Side-chain replacements in an antibody Fv against plasmid maintenance system killer

The target was plasmid maintenance system killer from Gammaproteobacteria.

Target sequence: MIPSTIERQLARKLDMLAAAEKECDLHNPTGNYYKRLSGTFQGWSSMRVNIQWRLMFRWRNDAADLIYLDPHQDT

Starting Fv, numbered sequentially along each chain: VH: EVQLQESGPGLVKPGGSLSLSCAASGFTFRYADFSWVRQTPERGLEWVAYISLVKNRKYAPSTVKGRFTVSRDNAKNTLYLQMNSLTSEDTAVYYCAARSPFFHRWFPYWGQGTLVTVSS VL: DIQMTQSPASLSASVGDRVTITCRASENDKILLAWYQQKPGKSPKLLVYNNDKLEEGVPSRFSGSGSGTDFSLTISSLQPEDFATYYCQHRSFSSITFGSGTKLEIK

The two are predicted to dock like this:
Amino acid sequence: MIPSTIERQLARKLDMLAAAEKECDLHNPTGNYYKRLSGTFQGWSSMRVNIQWRLMFRWRNDAADLIYLDPHQDT
Amino acid sequence: EVQLQESGPGLVKPGGSLSLSCAASGFTFRYADFSWVRQTPERGLEWVAYISLVKNRKYAPSTVKGRFTVSRDNAKNTLYLQMNSLTSEDTAVYYCAARSPFFHRWFPYWGQGTLVTVSS
Amino acid sequence: DIQMTQSPASLSASVGDRVTITCRASENDKILLAWYQQKPGKSPKLLVYNNDKLEEGVPSRFSGSGSGTDFSLTISSLQPEDFATYYCQHRSFSSITFGSGTKLEIK
Repeated sequence: MIPSTIERQLARKLDMLAAAEKECDLHNPTGNYYKRLSGTFQGWSSMRVNIQWRLMFRWRNDAADLIYLDPHQDT
Repeated sequence: EVQLQESGPGLVKPGGSLSLSCAASGFTFRYADFSWVRQTPERGLEWVAYISLVKNRKYAPSTVKGRFTVSRDNAKNTLYLQMNSLTSEDTAVYYCAARSPFFHRWFPYWGQGTLVTVSS
Repeated sequence: DIQMTQSPASLSASVGDRVTITCRASENDKILLAWYQQKPGKSPKLLVYNNDKLEEGVPSRFSGSGSGTDFSLTISSLQPEDFATYYCQHRSFSSITFGSGTKLEIK
């Protein structure tokens, strides 16, 4: 189920989410491409893993929650 | 292979307390979210505790009103449920369930369940 | 608080039948649903997630559908091993809610 080629990147990004103290911390490094989503995903945030995968999560009360891996979609 | 196994004392008197544990293997424990879910024939499945991998944030329904406390020991790959002020309405099979953030947000992994009986 | 109303509570059907089980949410709040199967004496098994996505290893005769407040699980050609109780599940940020269950008996 997890793509084996990105497991190390996923672990690194997940540790970064767990360690973040403020939402603004998520913008660094800029390769995260952190953003809050709109439309269908209003209230969700994303962080890039690579060109195919992103982490989706809710940022509430200074922490990420409901984190899951999602393929990028063009919409 | 993911495995979850619940254990704990099976019988307790009303007003008493007990602690359940759930031993986990086959995945990176510290990257998982966990839930405790109980079941009776009359009420079906009922969520009673959830613990997030992020800062160990905890959630529970009002039905257990702070009587149940979930915790985890990442060094031992073990999830716990502390249950206090028990009544006969807490008699149920208790499951631990897990998900990984590397997948979707639903619970694909379940233990076999353990029976807790609260009876005089 | 979102409540899930699941119906029917029980049903009987024959092998080969098409069976549909429904869940209705009390609010239209961009609901995403999962469906679980539980056989007697066993733990729940995830079948469908995010309304209509099959979990790995689940037979293609199972499908999920629905949006807004009305959601369904369909078994297109019932098999003897599909005897079980089925539960829908919604989860929000801070809560998890199961439907009341549908007991499917195979005649």

All structures were predicted, and the outcomes were computed from their interfaces rather than measured.

(1) VL I31L altered a CDR-L1 residue with no consistent target contact. The predicted effect was neutral, and the starting design remained the template, the best design so far. Leucine did not engage the target either.

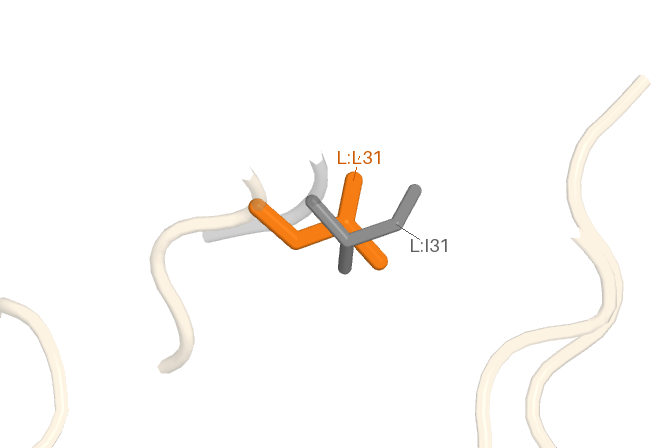
VL I31L, with the old side chain gray and the new one orange; target residues, otherwise blue, are too distant to appear. Only one of the repeated predictions is pictured each time, with dashes for its possible hydrogen bonds; the text goes by what most predictions agree on, which may be fewer bonds.

(2) VL E56L removed a charge from CDR-L2, at a position without lasting target contact. The variant scored level with the template and was set aside. L56 was equally unengaged, although VH D33 and VL F93 lost their contacts with target D65.

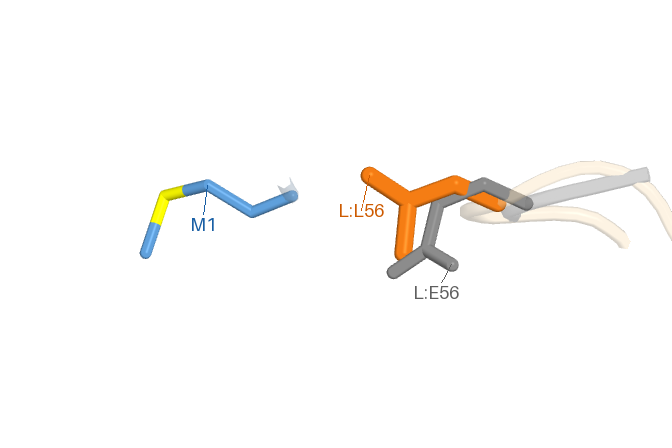
VL E56L with target M1.

(3) VH V54E put a carboxylate in CDR-H2, where valine rested against target A64. The replacement was expected to hurt and was dropped. No reliable pose emerged, but a charge plausibly suited this nonpolar surface poorly.

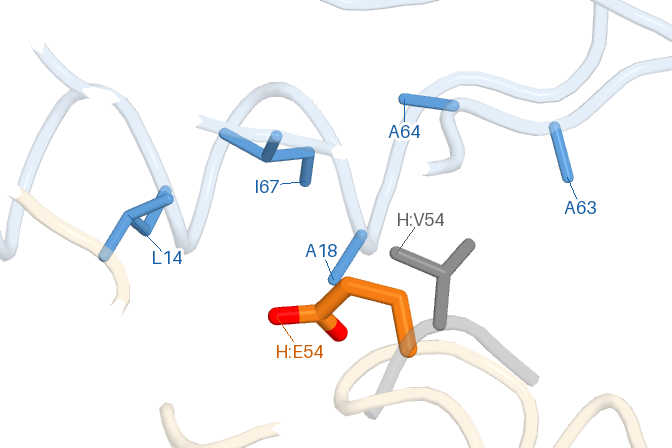
VH V54E with target L14, A18, A63, A64 and I67.

(4) VH Y31L replaced a CDR-H1 tyrosine that lay against target helix residues A11, L14 and D15 and hydrogen-bonded to D15. It was predicted to be tolerated but was not adopted. Leucine retained the packing on A11 and L14. New contacts elsewhere, including a hydrogen bond from VH T28 to target E7, may have offset the loss at D15.

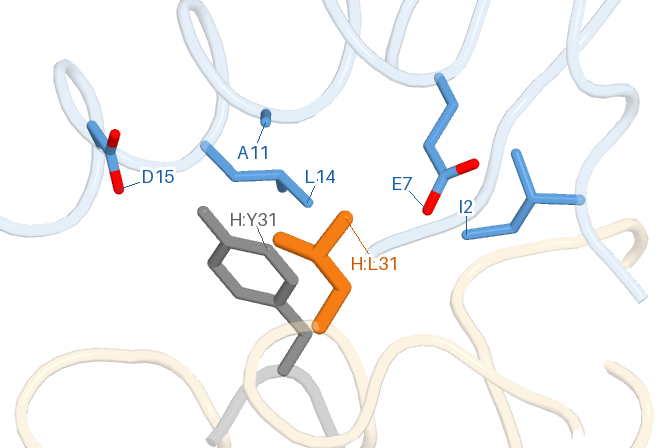
VH Y31L with target E7, A11, L14 and D15.

(5) VH P101K changed a CDR-H3 proline that contacted target L14 and I67 and shared a backbone hydrogen bond with target L69. No gain or loss was predicted, and the template stood. Lysine made no stable contact, but VH F102 took over the backbone bond and met target Y68, suggesting that the loop could compensate.

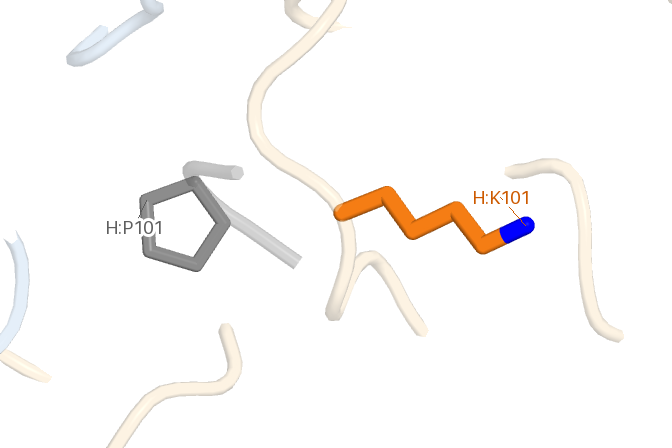
VH P101K, with the old binder overlaid on the new pose.

(6) VH K55L exchanged a CDR-H2 lysine that hydrogen-bonded to the backbone of target A20. This variant scored below the template and was discarded. Its pose was uncertain, although leucine's inability to donate a side-chain hydrogen bond offered a possible explanation.

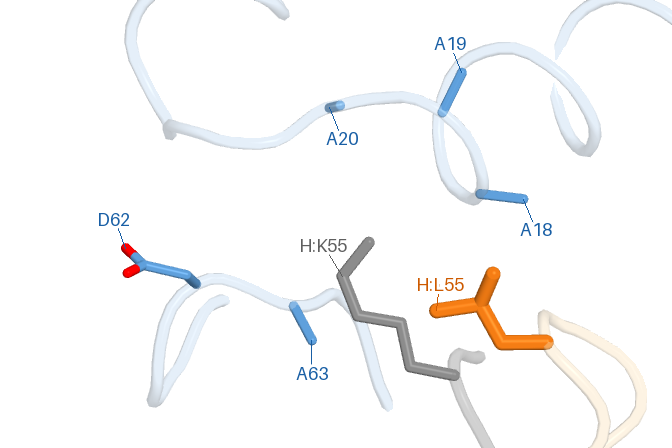
VH K55L with target A18, A19, A20, D62 and A63.

(7) VH F103G removed the ring from a CDR-H3 residue whose backbone bonded to that of target L69. The predicted effect was negligible, leaving the template unchanged. Glycine preserved the bond, which required no side chain.

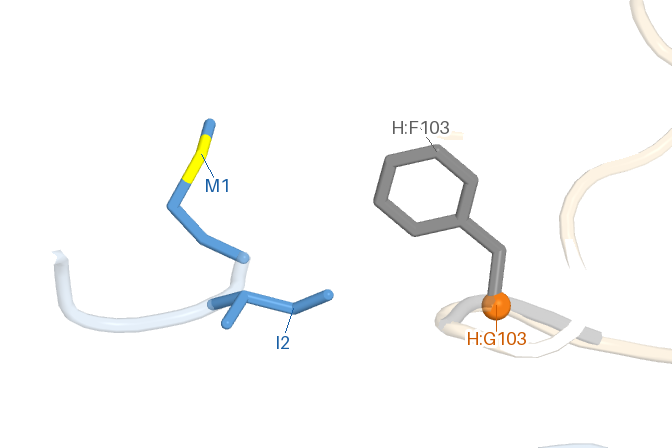
VH F103G with target M1 and I2.

(8) VH Y59E/F102S replaced a CDR-H2 tyrosine hydrogen-bonded to target D65 and a CDR-H3 phenylalanine lying against target I2, L10 and L14. The pair was predicted to be tolerated but was not retained. E59 had no regular partner, and S102 only grazed target I2 and L69. VH R57 left target N61 and formed a salt bridge with D65, perhaps compensating.

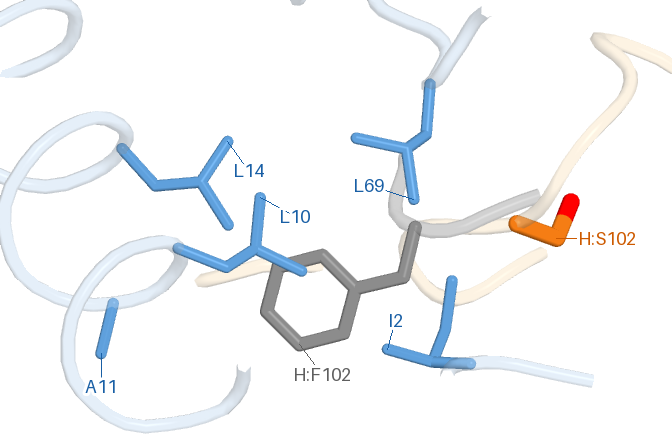
VH F102S with target I2, L10, A11, L14 and L69.

(9) VH R30G/R57D affected CDR-H1 and CDR-H2. R30 had formed a salt bridge with target D15, while R57 had bonded to the backbone of target R60 and N61 and touched N61 and A63. A large predicted loss followed, and the template was kept. The complex could not be modelled with confidence. Removing positive charge near target D15 and reversing it near D65 may have been responsible, but neither replacement was tested alone.

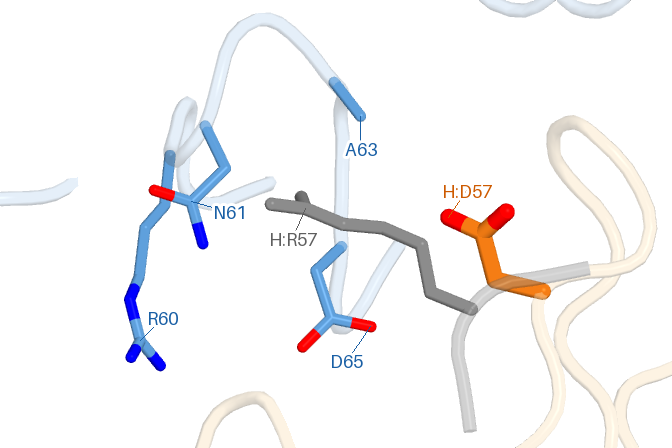
VH R57D with target R60, N61, A63 and D65.

(10) VH F103Y added a hydroxyl to the residue paired through its backbone with target L69. The variant scored alongside the template and was not carried forward. The backbone bond persisted, as it had with glycine, and the hydroxyl found no partner.

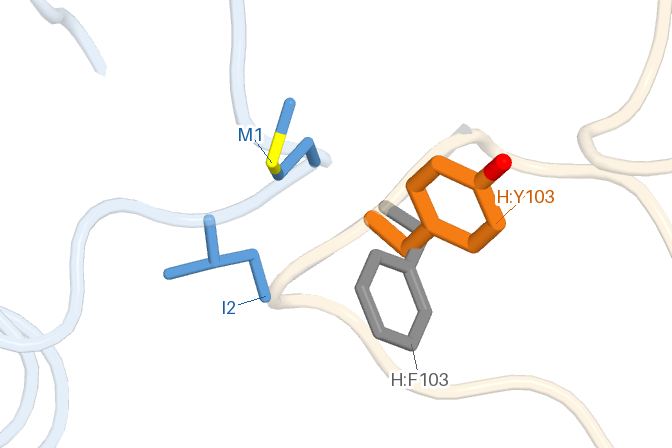
VH F103Y with target M1 and I2.

(11) VH L53F enlarged a CDR-H2 residue that had no persistent target contact. The replacement was predicted to be advantageous and entered the template. Phenylalanine packed against target L14 and I67, probably because its ring reached a hydrophobic patch that leucine could not.

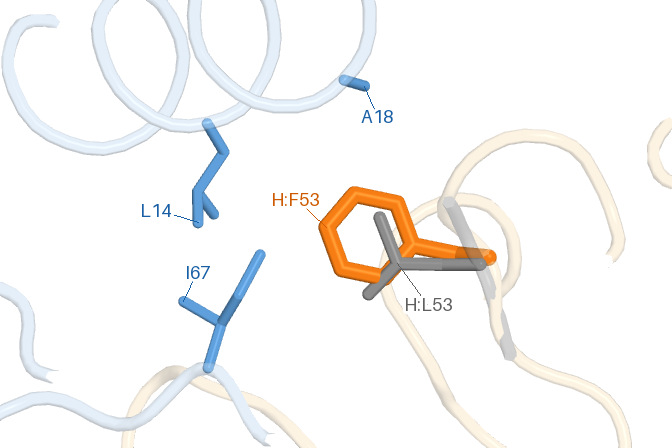
VH L53F with target L14, A18 and I67.

(12) VH R105V shortened a CDR-H3 residue that lay against target W44 and Y68. The predicted effect was strongly positive, and the variant became the template. Valine contacted target L66 and Y68, a hydrophobic surface that presumably suited a compact nonpolar group better than a long charged one. VH F53, F102 and F103 also gained packing on target A18, L69 and W53, respectively. Meanwhile, VH Y59 lost its bond to target D65, and VH F102 left target L14.

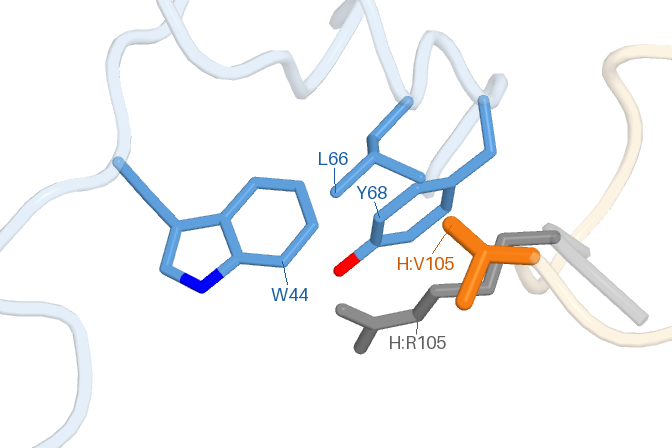
VH R105V with target W44, L66 and Y68.

(13) VH S100Q/VL N51A changed CDR-H3 and CDR-L2 residues that both lacked consistent target contacts. The variant scored above the template and succeeded it. Neither new residue engaged the target, so direct contacts did not explain the gain, and neither could be credited alone. Elsewhere, VL D29 and I31 reached target R58, while VH V54, K55 and R57 lost contacts with target A64, A18 and A63, respectively.

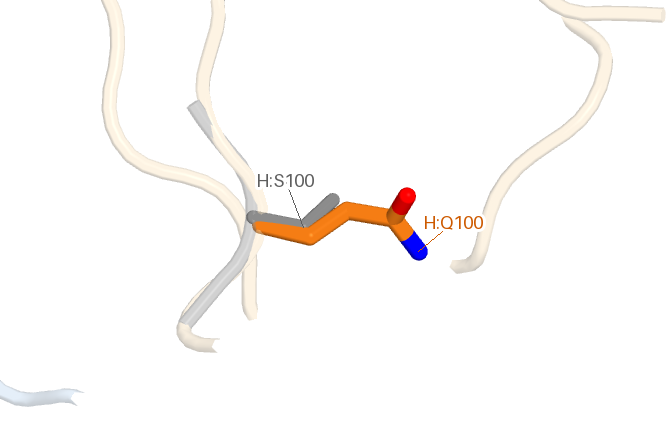
VH S100Q, with no target residue near enough to draw.

(14) VH S52Y introduced a ring in CDR-H2, where serine only brushed target D65. The replacement was expected neither to help nor to hurt and was left out. Tyrosine packed against D65 as VL F93 lost that contact, possibly an even trade.

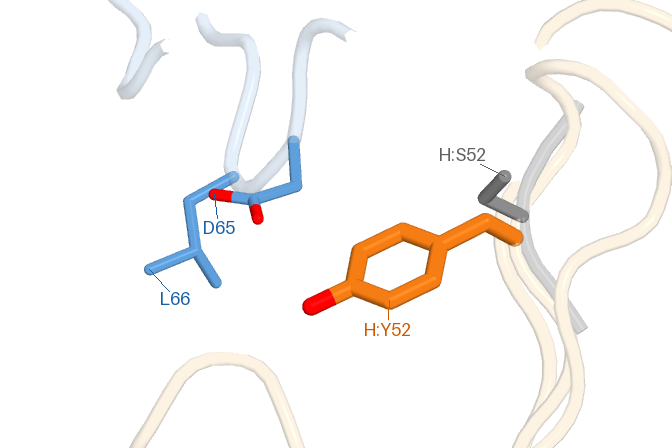
VH S52Y with target D65 and L66.

(15) VL D29T altered a CDR-L1 residue whose backbone hydrogen-bonded to target R58. The prediction was essentially unchanged, and the template was retained. Both that bond and the packing of VL I31 on R58 disappeared, suggesting that they contributed little.

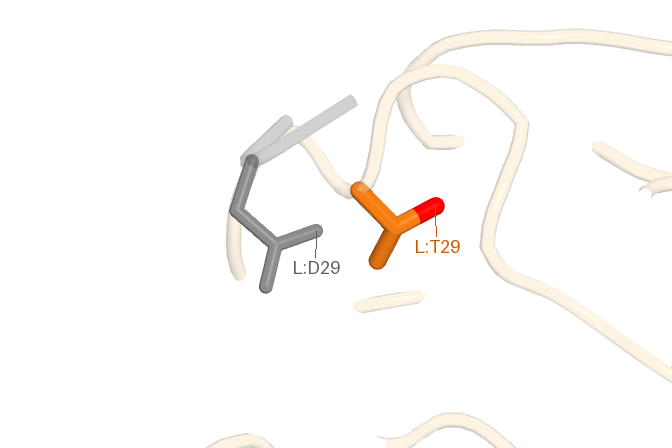
VL D29T, with the old binder superimposed on the new pose.

(16) VL I31V trimmed an isoleucine that now rested on target W44 and R58. It was predicted to be tolerated but did not displace the template. Valine only skimmed target W44, R58 and L66, so close packing here appeared dispensable.

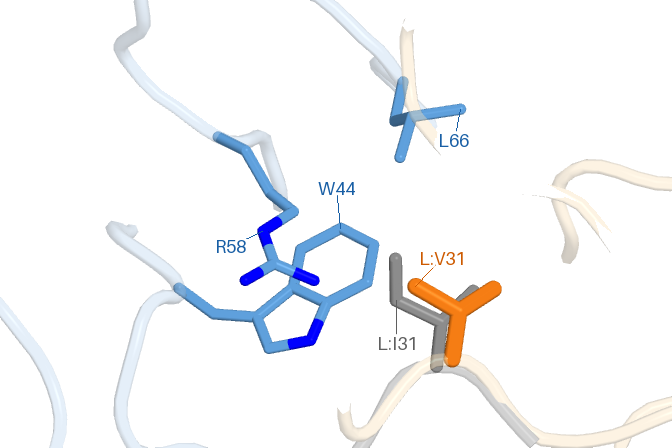
VL I31V with target W44, R58 and L66.

The best design carried VH L53F/S100Q/R105V and VL N51A. It scored far above the starting design, and its interface was predicted with confidence.

Final sequence: VH: EVQLQESGPGLVKPGGSLSLSCAASGFTFRYADFSWVRQTPERGLEWVAYISFVKNRKYAPSTVKGRFTVSRDNAKNTLYLQMNSLTSEDTAVYYCAARQPFFHVWFPYWGQGTLVTVSS VL: DIQMTQSPASLSASVGDRVTITCRASENDKILLAWYQQKPGKSPKLLVYNADKLEEGVPSRFSGSGSGTDFSLTISSLQPEDFATYYCQHRSFSSITFGSGTKLEIK

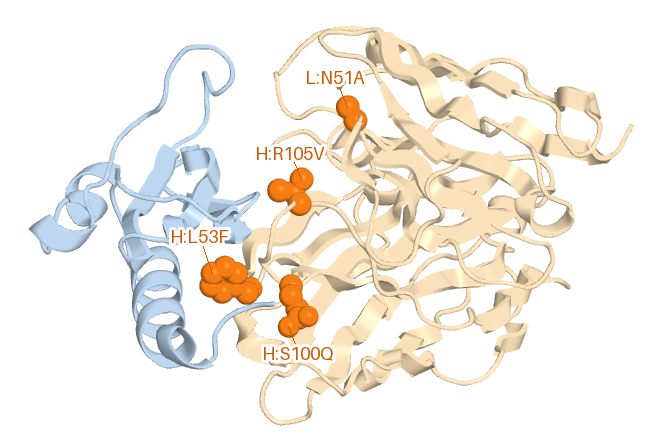
The final complex, with the target pale blue, the binder pale orange and side chains differing from the start as orange spheres.

Overall, the predictions favored nonpolar coverage of target L14 and the L66–L69 segment. The clearest gains came from an aromatic ring at VH 53, against target L14 and I67, and a compact hydrophobic residue at VH 105, against target L66 and Y68. VH Q100 and VL A51 were favored as a pair, for unclear reasons. CDR-H3 also hydrogen-bonded to the target backbone at I67 and L69, and VH R30 and Y31 engaged target D15. The side chains at VH 31 and 101–103 tolerated the replacements tried in the starting design, as VL 29 and 31 did later. The predictions argued against glutamate in place of the small nonpolar VH V54, against leucine in place of the hydrogen-bond donor VH K55, and most strongly against removing VH R30 while making VH R57 acidic.